The chemical problem at this site is to cover a largely aliphatic, helical surface while accommodating the charged side chains and exposed backbone around it. The target is an HTH arsR-type domain-containing protein from unclassified Halobacteriales, possibly just one domain of it.

Target sequence: MRTVEYAGDRYLLLKRSTDASLVRDPETGDTRHLPTEELSATGDPPLSVAAGRVPEPARRLVSAVDSPTALGLLVELDERGPLAVRTVLGDTELCESDLHGLVGDLRVAGLVAETDVAGERGYRLTDTGRVGLRTLTG

Starting binder, an 83-residue minibinder: MSEDEEIDREFERFLSTKGYFQLALWLLILLRIFGGSSELMQRAQRLMDEFVRDGGNNPRIREQLRELFRDVVRELREEEDNQ

The predicted pose of the binder on its target:
Amino acid sequence: MRTVEYAGDRYLLLKRSTDASLVRDPETGDTRHLPTEELSATGDPPLSVAAGRVPEPARRLVSAVDSPTALGLLVELDERGPLAVRTVLGDTELCESDLHGLVGDLRVAGLVAETDVAGERGYRLTDTGRVGLRTLTG
Amino acid sequence: MSEDEEIDREFERFLSTKGYFQLALWLLILLRIFGGSSELMQRAQRLMDEFVRDGGNNPRIREQLRELFRDVVRELREEEDNQ
Repeated sequence: MRTVEYAGDRYLLLKRSTDASLVRDPETGDTRHLPTEELSATGDPPLSVAAGRVPEPARRLVSAVDSPTALGLLVELDERGPLAVRTVLGDTELCESDLHGLVGDLRVAGLVAETDVAGERGYRLTDTGRVGLRTLTG
Repeated sequence: MSEDEEIDREFERFLSTKGYFQLALWLLILLRIFGGSSELMQRAQRLMDEFVRDGGNNPRIREQLRELFRDVVRELREEEDNQ
């Protein structure tokens, strides 16, 4: 993978062509064609540049999700929709303090939000959390 | 500095602030975004399965992650050079 600059912004070069090259905006994931002659290679180390191309929601997910249990909760919220706290406690066998701490980290990162589930306190995956998780799962 | 030394420095820098599970997640995301080989994806997935199974208590986990990290970086650079 190679990075290029166009008008001061960095993009991931997906396909180089003679007149127009296909690139991806690392912040949005959107693709576009840019004039090949206006692209310049960056001198940054590949890993630093690769990190900048990971969508911000996915970078946030990696920073906040430090256990298989936390990842599993995000997957359940994506697949099952909002879940009541009582349901999560019963399904995971986590104690309440462990769940509170785990969800707190996810909420601070903006991946999970509190919501009402049939009159009870519950959790839902935010749009940011969904984008980040779908980067990993597809 | 040599390529291996650069890669190892990046590996250590990541782990100075994040854990082994987070590194495995990072590598899976990179492989997904940039189109890594199925072999590397399977290796990354096997490490994730080991985390679920033994909570990261595998005494070889650091070296396995370093090897995977190197192989992912080299594959991404090799694809760049071939385009």

The structures and binding effects described here may be plausible, but all are computed, not measured.

The binder's second helix makes most of the initial contact, from Phe21 beside the target's Pro68 to Phe34 beside the target's Ala50, while its fourth helix reaches toward the target's N-terminus. Every mutation is in the binder, and each candidate is built on, and compared with, the best design so far.

## Candidate 1

According to the prediction, mutating methionine 41 to tyrosine and methionine 48 to leucine makes the binder worse at holding the target. Both lie in the third helix. Position 41 stays out of contact, and the shorter leucine loses Met48's light touch on target Leu71. So small a change hardly explains the result.

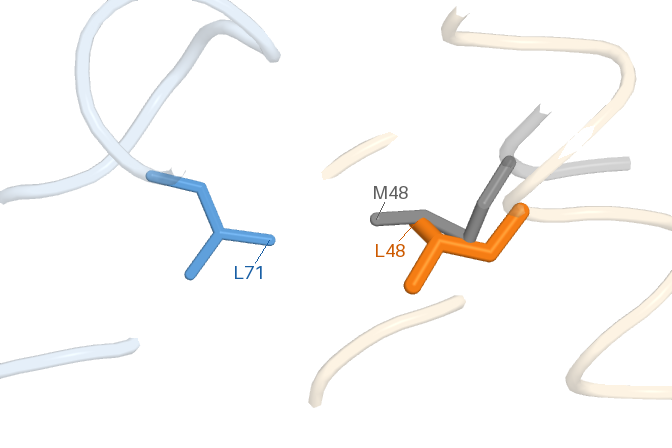
Methionine 48 to leucine near target Leu71, with the old side chain gray, the new one orange and target residues blue. Only one of the repeated predictions is pictured each time, with dashes for its possible hydrogen bonds; the text goes by what most predictions agree on, which may be fewer bonds.

## Candidate 2

The binder is altered by mutating arginine 32 to tyrosine and glutamate 80 to tyrosine, and its predicted grip loosens greatly. The variant cannot be placed reliably on the target. Arg32 normally hydrogen-bonds to the backbone of target Leu136, and Glu80 forms a salt bridge with target Arg2. Uncharged rings may be poor substitutes at these polar edges.

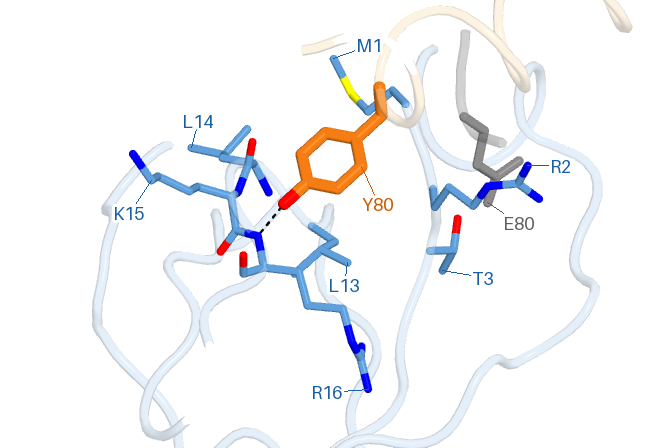
Glutamate 80 to tyrosine, with target Met1, Arg2 and Leu13 to Arg16.

## Candidate 3

The variant with isoleucine 29 to valine and glutamate 80 to tyrosine performs worse in the model than the best design so far. Valine, a carbon shorter, keeps target Val54 and Leu136 but no longer reaches Ala58. Tyr80 lies against target Arg2 without the salt bridge. Either loss could matter.

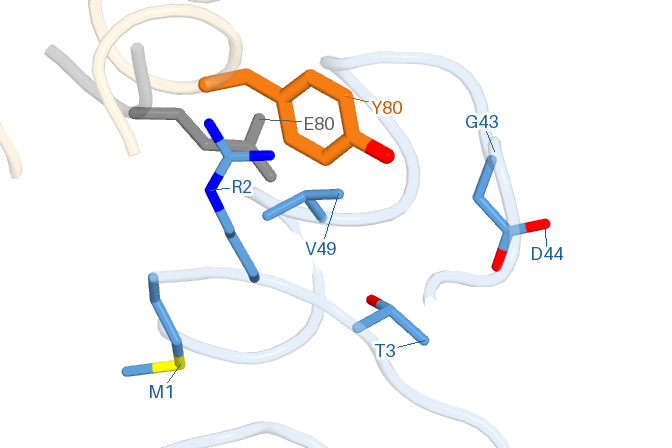
Glutamate 80 to tyrosine among target Met1, Arg2, Asp44 and Val49.

## Candidate 4

With glutamate 6 to arginine, tryptophan 26 to leucine and phenylalanine 34 to threonine, predicted binding suffers. The Trp26 indole spans target Ala51, Val54, Arg59 and Val62, whereas leucine keeps only Val62 and picks up Leu47. Thr34 and Arg6 merely graze the target. Removing two rings probably leaves too much surface uncovered.

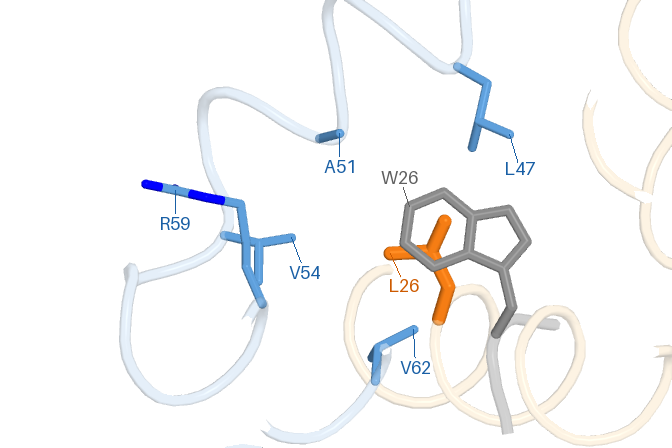
Tryptophan 26 to leucine, facing target Leu47, Ala51, Val54, Arg59 and Val62.

## Candidate 5

Introduce phenylalanine 21 to glycine and leucine 25 to phenylalanine, and you get a steep decline in predicted binding. No dependable binding orientation emerges. Glycine removes the ring covering target Asp66 to Pro68 and Leu71, and tends to destabilize helices. Phenylalanine may also crowd the space Leu25 fills between target Val65 and Leu136.

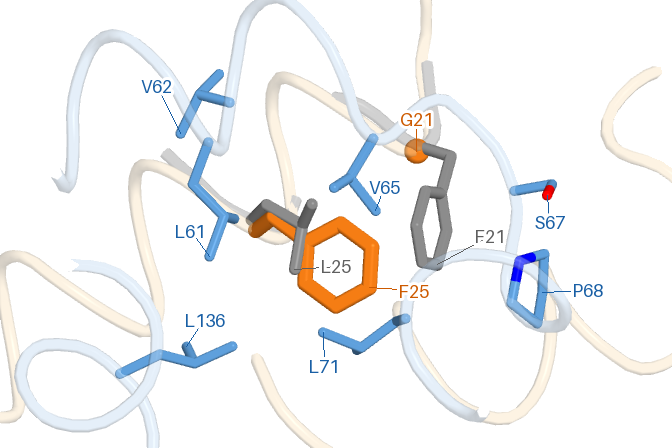
Phenylalanine 21 to glycine and leucine 25 to phenylalanine, overlaid on the earlier pose near target Val65, Pro68, Leu71 and Leu136.

## Candidate 6

Following glutamate 10 to lysine and leucine 30 to isoleucine, the modelled complex shows badly impaired binding. Position 10 loses a faint contact with target Leu47, while Ile30 actually settles against target Ala50. The contacts do not explain the drop, though charge reversal or a beta-branched residue within the second helix could contribute.

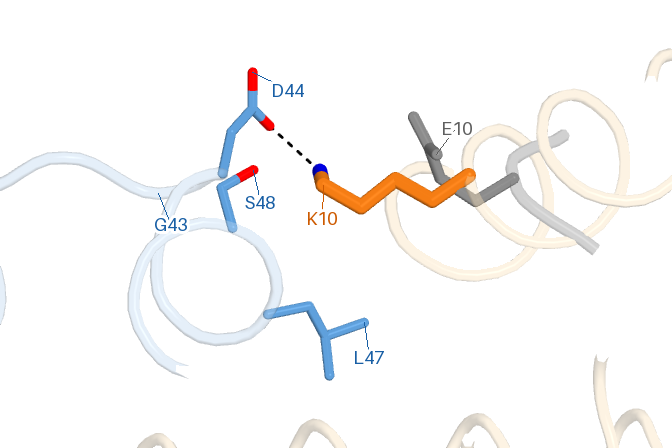
Glutamate 10 to lysine near target Asp44, Leu47 and Ser48.

## Candidate 7

The prediction is that phenylalanine 21 to leucine and leucine 25 to glutamate make the binder far worse at holding the target. The model finds no convincing placement. Leucine offers less surface than the ring, and glutamate would put a carboxylate against target Val65 and Leu136, where shedding its water should be costly.

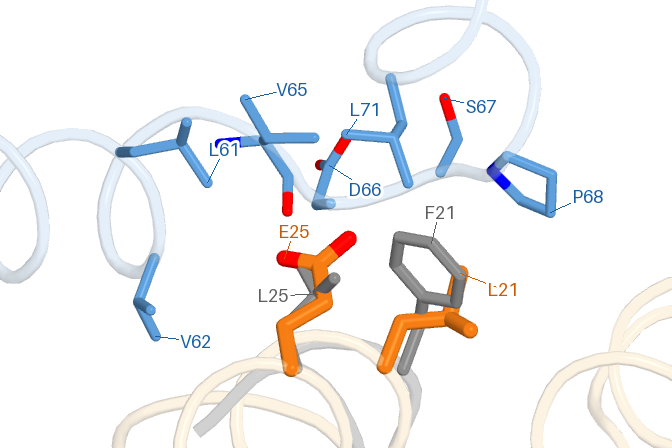
Phenylalanine 21 to leucine and leucine 25 to glutamate, overlaid on the earlier pose near target Val62, Val65, Pro68 and Leu71.

## Candidate 8

Here the mutations are phenylalanine 34 to glycine, leucine 76 to histidine and arginine 77 to lysine, and the computed grip loosens. Glycine gives up target Met1, Ala50 and Arg53, and Lys77 loses target Pro46. His76 finds target Val49 as the binder shifts position, but this apparently does not compensate.

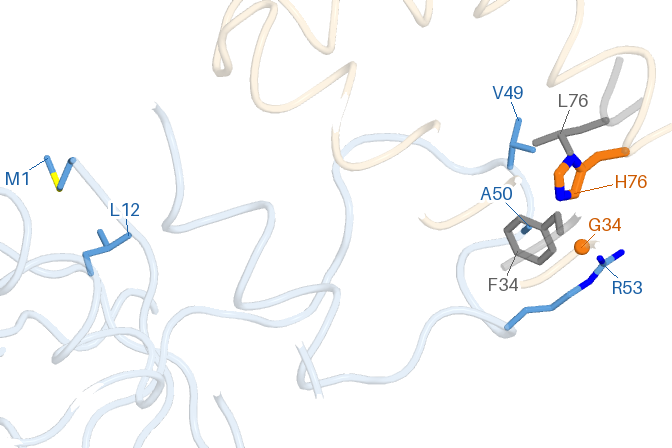
Leucine 76 to histidine and phenylalanine 34 to glycine, with target Met1, Val49, Ala50 and Arg53.

## Candidate 9

The variant carrying phenylalanine 21 to isoleucine, valine 52 to aspartate and glutamate 79 to glutamine is predicted to perform far worse than the best design so far. Ile21 keeps target Asp66 and Pro68 but loses Ser67 and Leu71. Asp52 presses a charge against the nonpolar ring of Pro68, and position 79 stays clear. Every replacement of Phe21 has accompanied a large decline, suggesting that its ring matters, although it never changes alone.

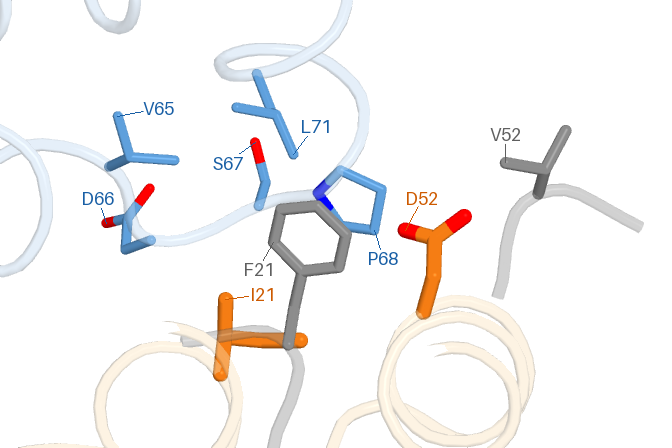
Phenylalanine 21 to isoleucine and valine 52 to aspartate around target Asp66, Pro68 and Leu71.

## Candidate 10

With phenylalanine 34 to histidine and glutamine 83 to asparagine, predicted binding improves. Histidine retains a flat ring against target Ala50 and Arg53 and adds a hydrogen bond to the Ala50 backbone, which phenylalanine cannot make. The terminal Asn83 has no lasting contact, so histidine is the likelier contributor, though the two are not tested apart. Both mutations are carried forward.

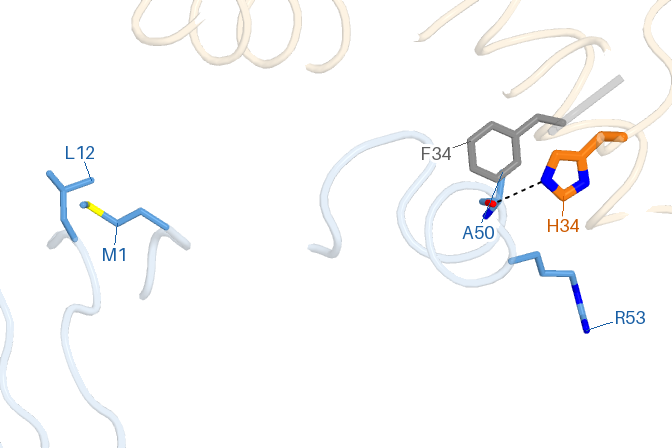
Phenylalanine 34 to histidine beside target Met1, Ala50 and Arg53.

## Candidate 11

Introduce lysine 18 to leucine and isoleucine 33 to tryptophan, and predicted binding declines. Leu18, in a loop, now meets target Val62. Trp33 keeps target Val54 and Thr135, adds Arg53 and Pro55, and hydrogen-bonds to the Arg53 backbone. These richer contacts leave the decline unexplained, a reminder that more contact need not mean a better fit.

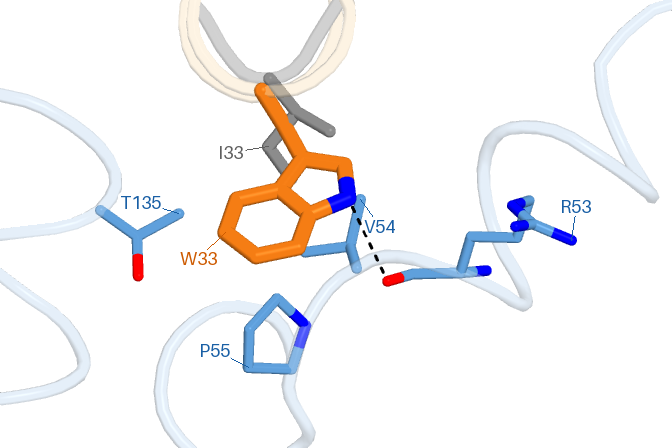
Isoleucine 33 to tryptophan near target Arg53, Val54, Pro55 and Thr135, with the old binder overlaid on the new pose.

## Candidate 12

Following leucine 30 to isoleucine, isoleucine 33 to valine and arginine 70 to isoleucine, the complex shows severely impaired binding in the model. Ile30 only brushes the target, much as leucine does, and Val33 trades target Thr135 for Arg53. Position 70 makes no steady contact either way. Little here accounts for the loss, but isoleucine at 30 recurs from candidate 6.

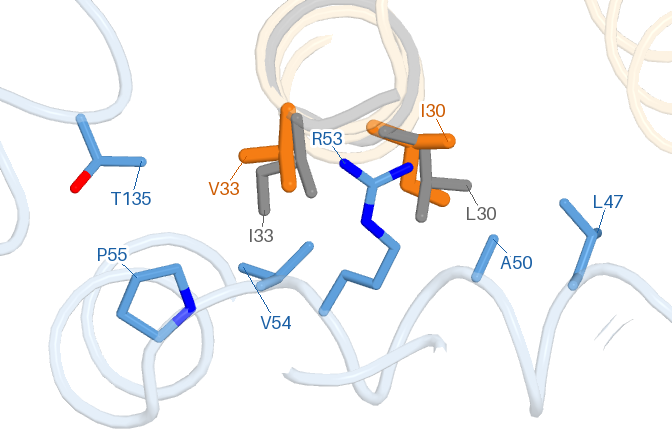
Isoleucine 33 to valine and leucine 30 to isoleucine near target Ala50, Arg53, Val54 and Thr135, with the old binder overlaid on the new pose.

## Candidate 13

According to the prediction, arginine 13 to tyrosine, glutamine 22 to asparagine and glutamate 80 to leucine leave the binder much worse at holding the target. Its position becomes uncertain. Gln22 hydrogen-bonds to the backbone of target Val62 and Ser63, and asparagine, one methylene shorter, may not reach. Arg13 has no steady contact to lose, but Glu80 now rests on target Val49, so its replacement could also contribute.

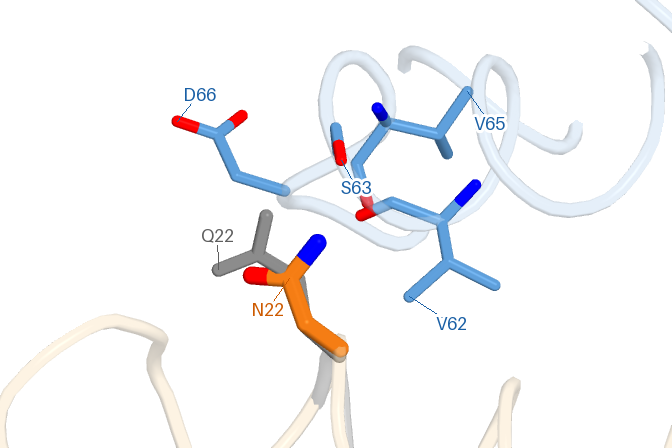
Glutamine 22 to asparagine, overlaid on the earlier pose beside target Val62, Ser63 and Asp66.

## Candidate 14

The binder is altered by arginine 13 to lysine, leucine 30 to methionine and glutamate 80 to tyrosine, and its modelled grip weakens. Lys13 stays off the target, Met30 meets target Ala50, and Tyr80 leaves target Val49 for Met1, Arg2 and Leu13. Meanwhile the binder's His34 loses its hydrogen bond to Ala50, which may outweigh the new packing.

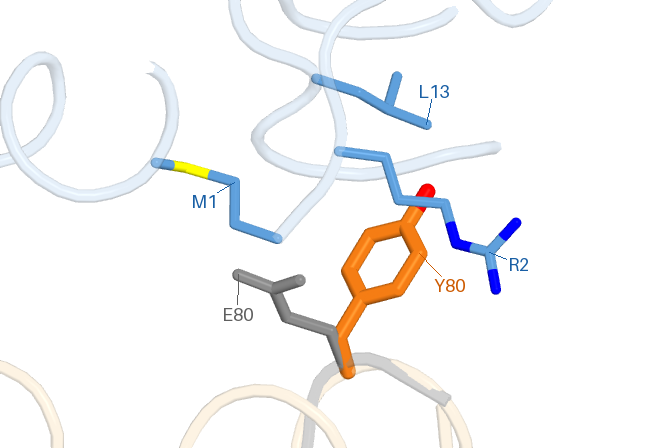
Glutamate 80 to tyrosine near target Met1, Arg2 and Leu13, with the old binder overlaid on the new pose.

## Candidate 15

The variant with serine 16 to glycine, leucine 30 to isoleucine and histidine 34 to threonine is computed to perform worse than the best design so far. Gly16 is away from the interface, and Ile30 contacts target Leu47 and Ala50. Threonine only skims target Ala50 and Arg53 and makes no backbone hydrogen bond, suggesting that position 34 needs reach as well as polarity.

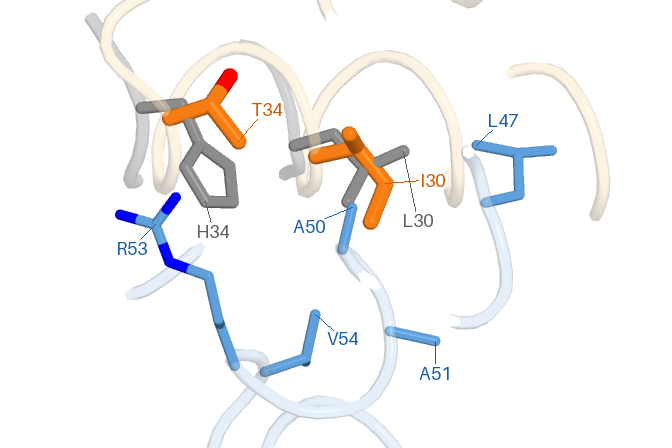
Leucine 30 to isoleucine and histidine 34 to threonine, with target Leu47, Ala50 and Arg53.

## Candidate 16

With isoleucine 33 to valine, valine 52 to alanine and arginine 53 to alanine, predicted binding improves. Val33 again trades target Thr135 for target Arg53. Ala52 and its neighbor Phe51 now rest on target Pro68, while the binder's position 53 stays out of contact. The smaller, helix-favoring alanines may let the third helix sit closer. Val33 also appears in candidate 12, so it is no guarantee of a gain. All three mutations are kept.

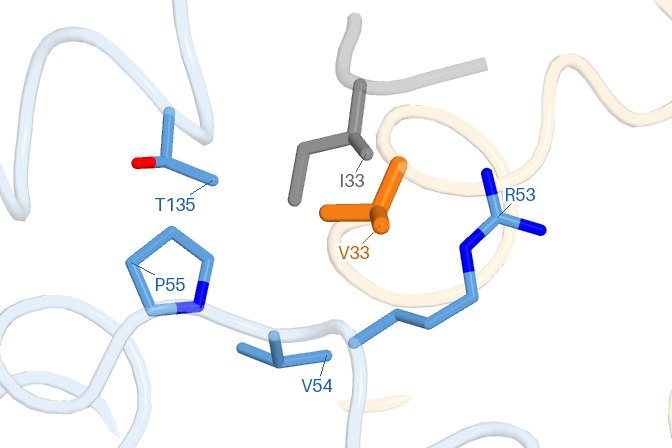
Isoleucine 33 to valine beside target Arg53, Val54, Pro55 and Thr135.

## Candidate 17

Introduce glutamate 6 to arginine, methionine 41 to tyrosine and arginine 77 to glutamate, and predicted binding falls sharply. Arg6 loses glutamate's packing on target Ala41 and Pro46, and Tyr41 just grazes target Leu136. Glu77 removes a like-charge approach to target Arg2 but also gives up packing on Arg2 and Pro46, and the binder's Asp81 loses its salt bridge to Arg2. Relieving the apparent repulsion seems not to repay these losses.

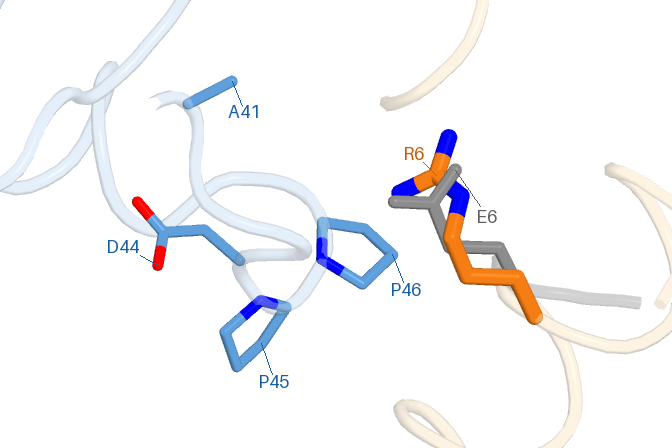
Glutamate 6 to arginine near target Ala41, Asp44, Pro45 and Pro46.

## Candidate 18

Following tryptophan 26 to leucine and leucine 30 to isoleucine, the modelled complex shows greatly impaired binding. The indole's broad footprint shrinks to a faint touch on target Val62. Ile30 spreads onto target Leu47 and Ala51, but probably cannot replace the central packing lost here and in candidate 4.

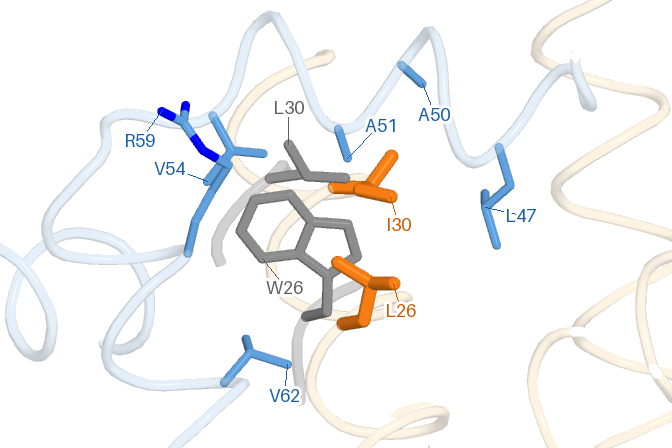
Leucine 30 to isoleucine and tryptophan 26 to leucine, facing target Leu47, Ala51, Val54, Arg59 and Val62.

## Candidate 19

The model indicates that isoleucine 29 to valine, leucine 30 to phenylalanine and valine 33 to isoleucine make the binder far worse at holding the target. No trustworthy complex results. Val29 may again fall short of target Ala58, and Phe30 may be too bulky against target Ala50. Ile33 restores a residue accommodated earlier, making it the least likely cause.

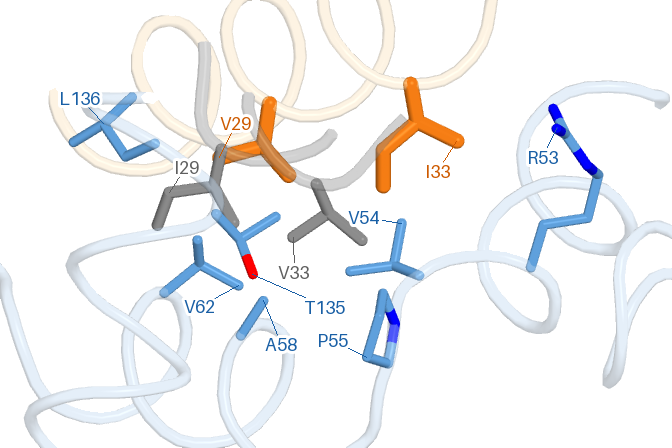
Isoleucine 29 to valine and valine 33 to isoleucine, near target Val54, Ala58, Thr135 and Leu136.

## What the target asks of a binder

The best design overall is candidate 16, which has a confidently modelled interface and is predicted to bind far better than the start. It carries His34 and Asn83 from candidate 10, plus Val33, Ala52 and Ala53.

Final binder: MSEDEEIDREFERFLSTKGYFQLALWLLILLRVHGGSSELMQRAQRLMDEFAADGGNNPRIREQLRELFRDVVRELREEEDNN

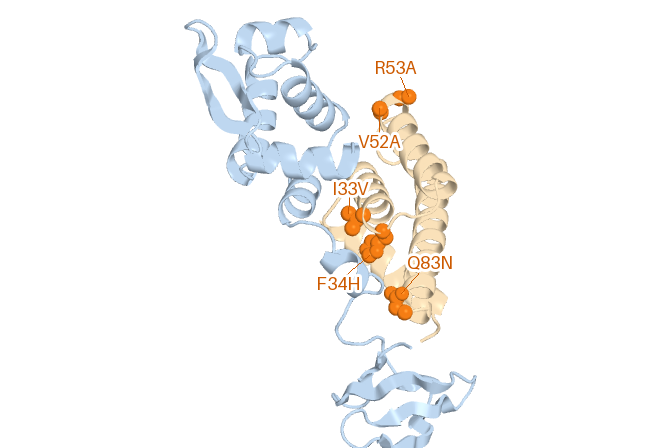
The final complex, with the target pale blue, the binder pale orange and side chains that differ from the start as orange spheres.

The predictions favor a second helix with a well-fitted nonpolar face: aromatic Phe21 over target Pro68 and Leu71, broad Trp26 between target Ala51 and Val62, and aliphatic Leu25 and Ile29 reaching target Leu136. Polar groups fasten its ends, with Gln22 bonding to the backbone of target Val62 and Ser63, and Arg32 to that of Leu136. Position 34 appears to suit a polar ring, since the final His34 hydrogen-bonds to both the Ala50 backbone and Arg53 of the target.

Around this core, the favored design keeps Leu30 and has small side chains at 33 and 52. Its Glu6 and Arg77 lie against target Pro46, and its Asp81 pairs with target Arg2.

The predictions argue against shrinking Phe21, Gln22, Trp26 or Ile29, placing acids at 25 or 52, replacing Leu30 or Glu80, and reversing the peripheral charges tried. Because mutations always come in groups, these preferences are inferences, firmest where the same pattern recurs.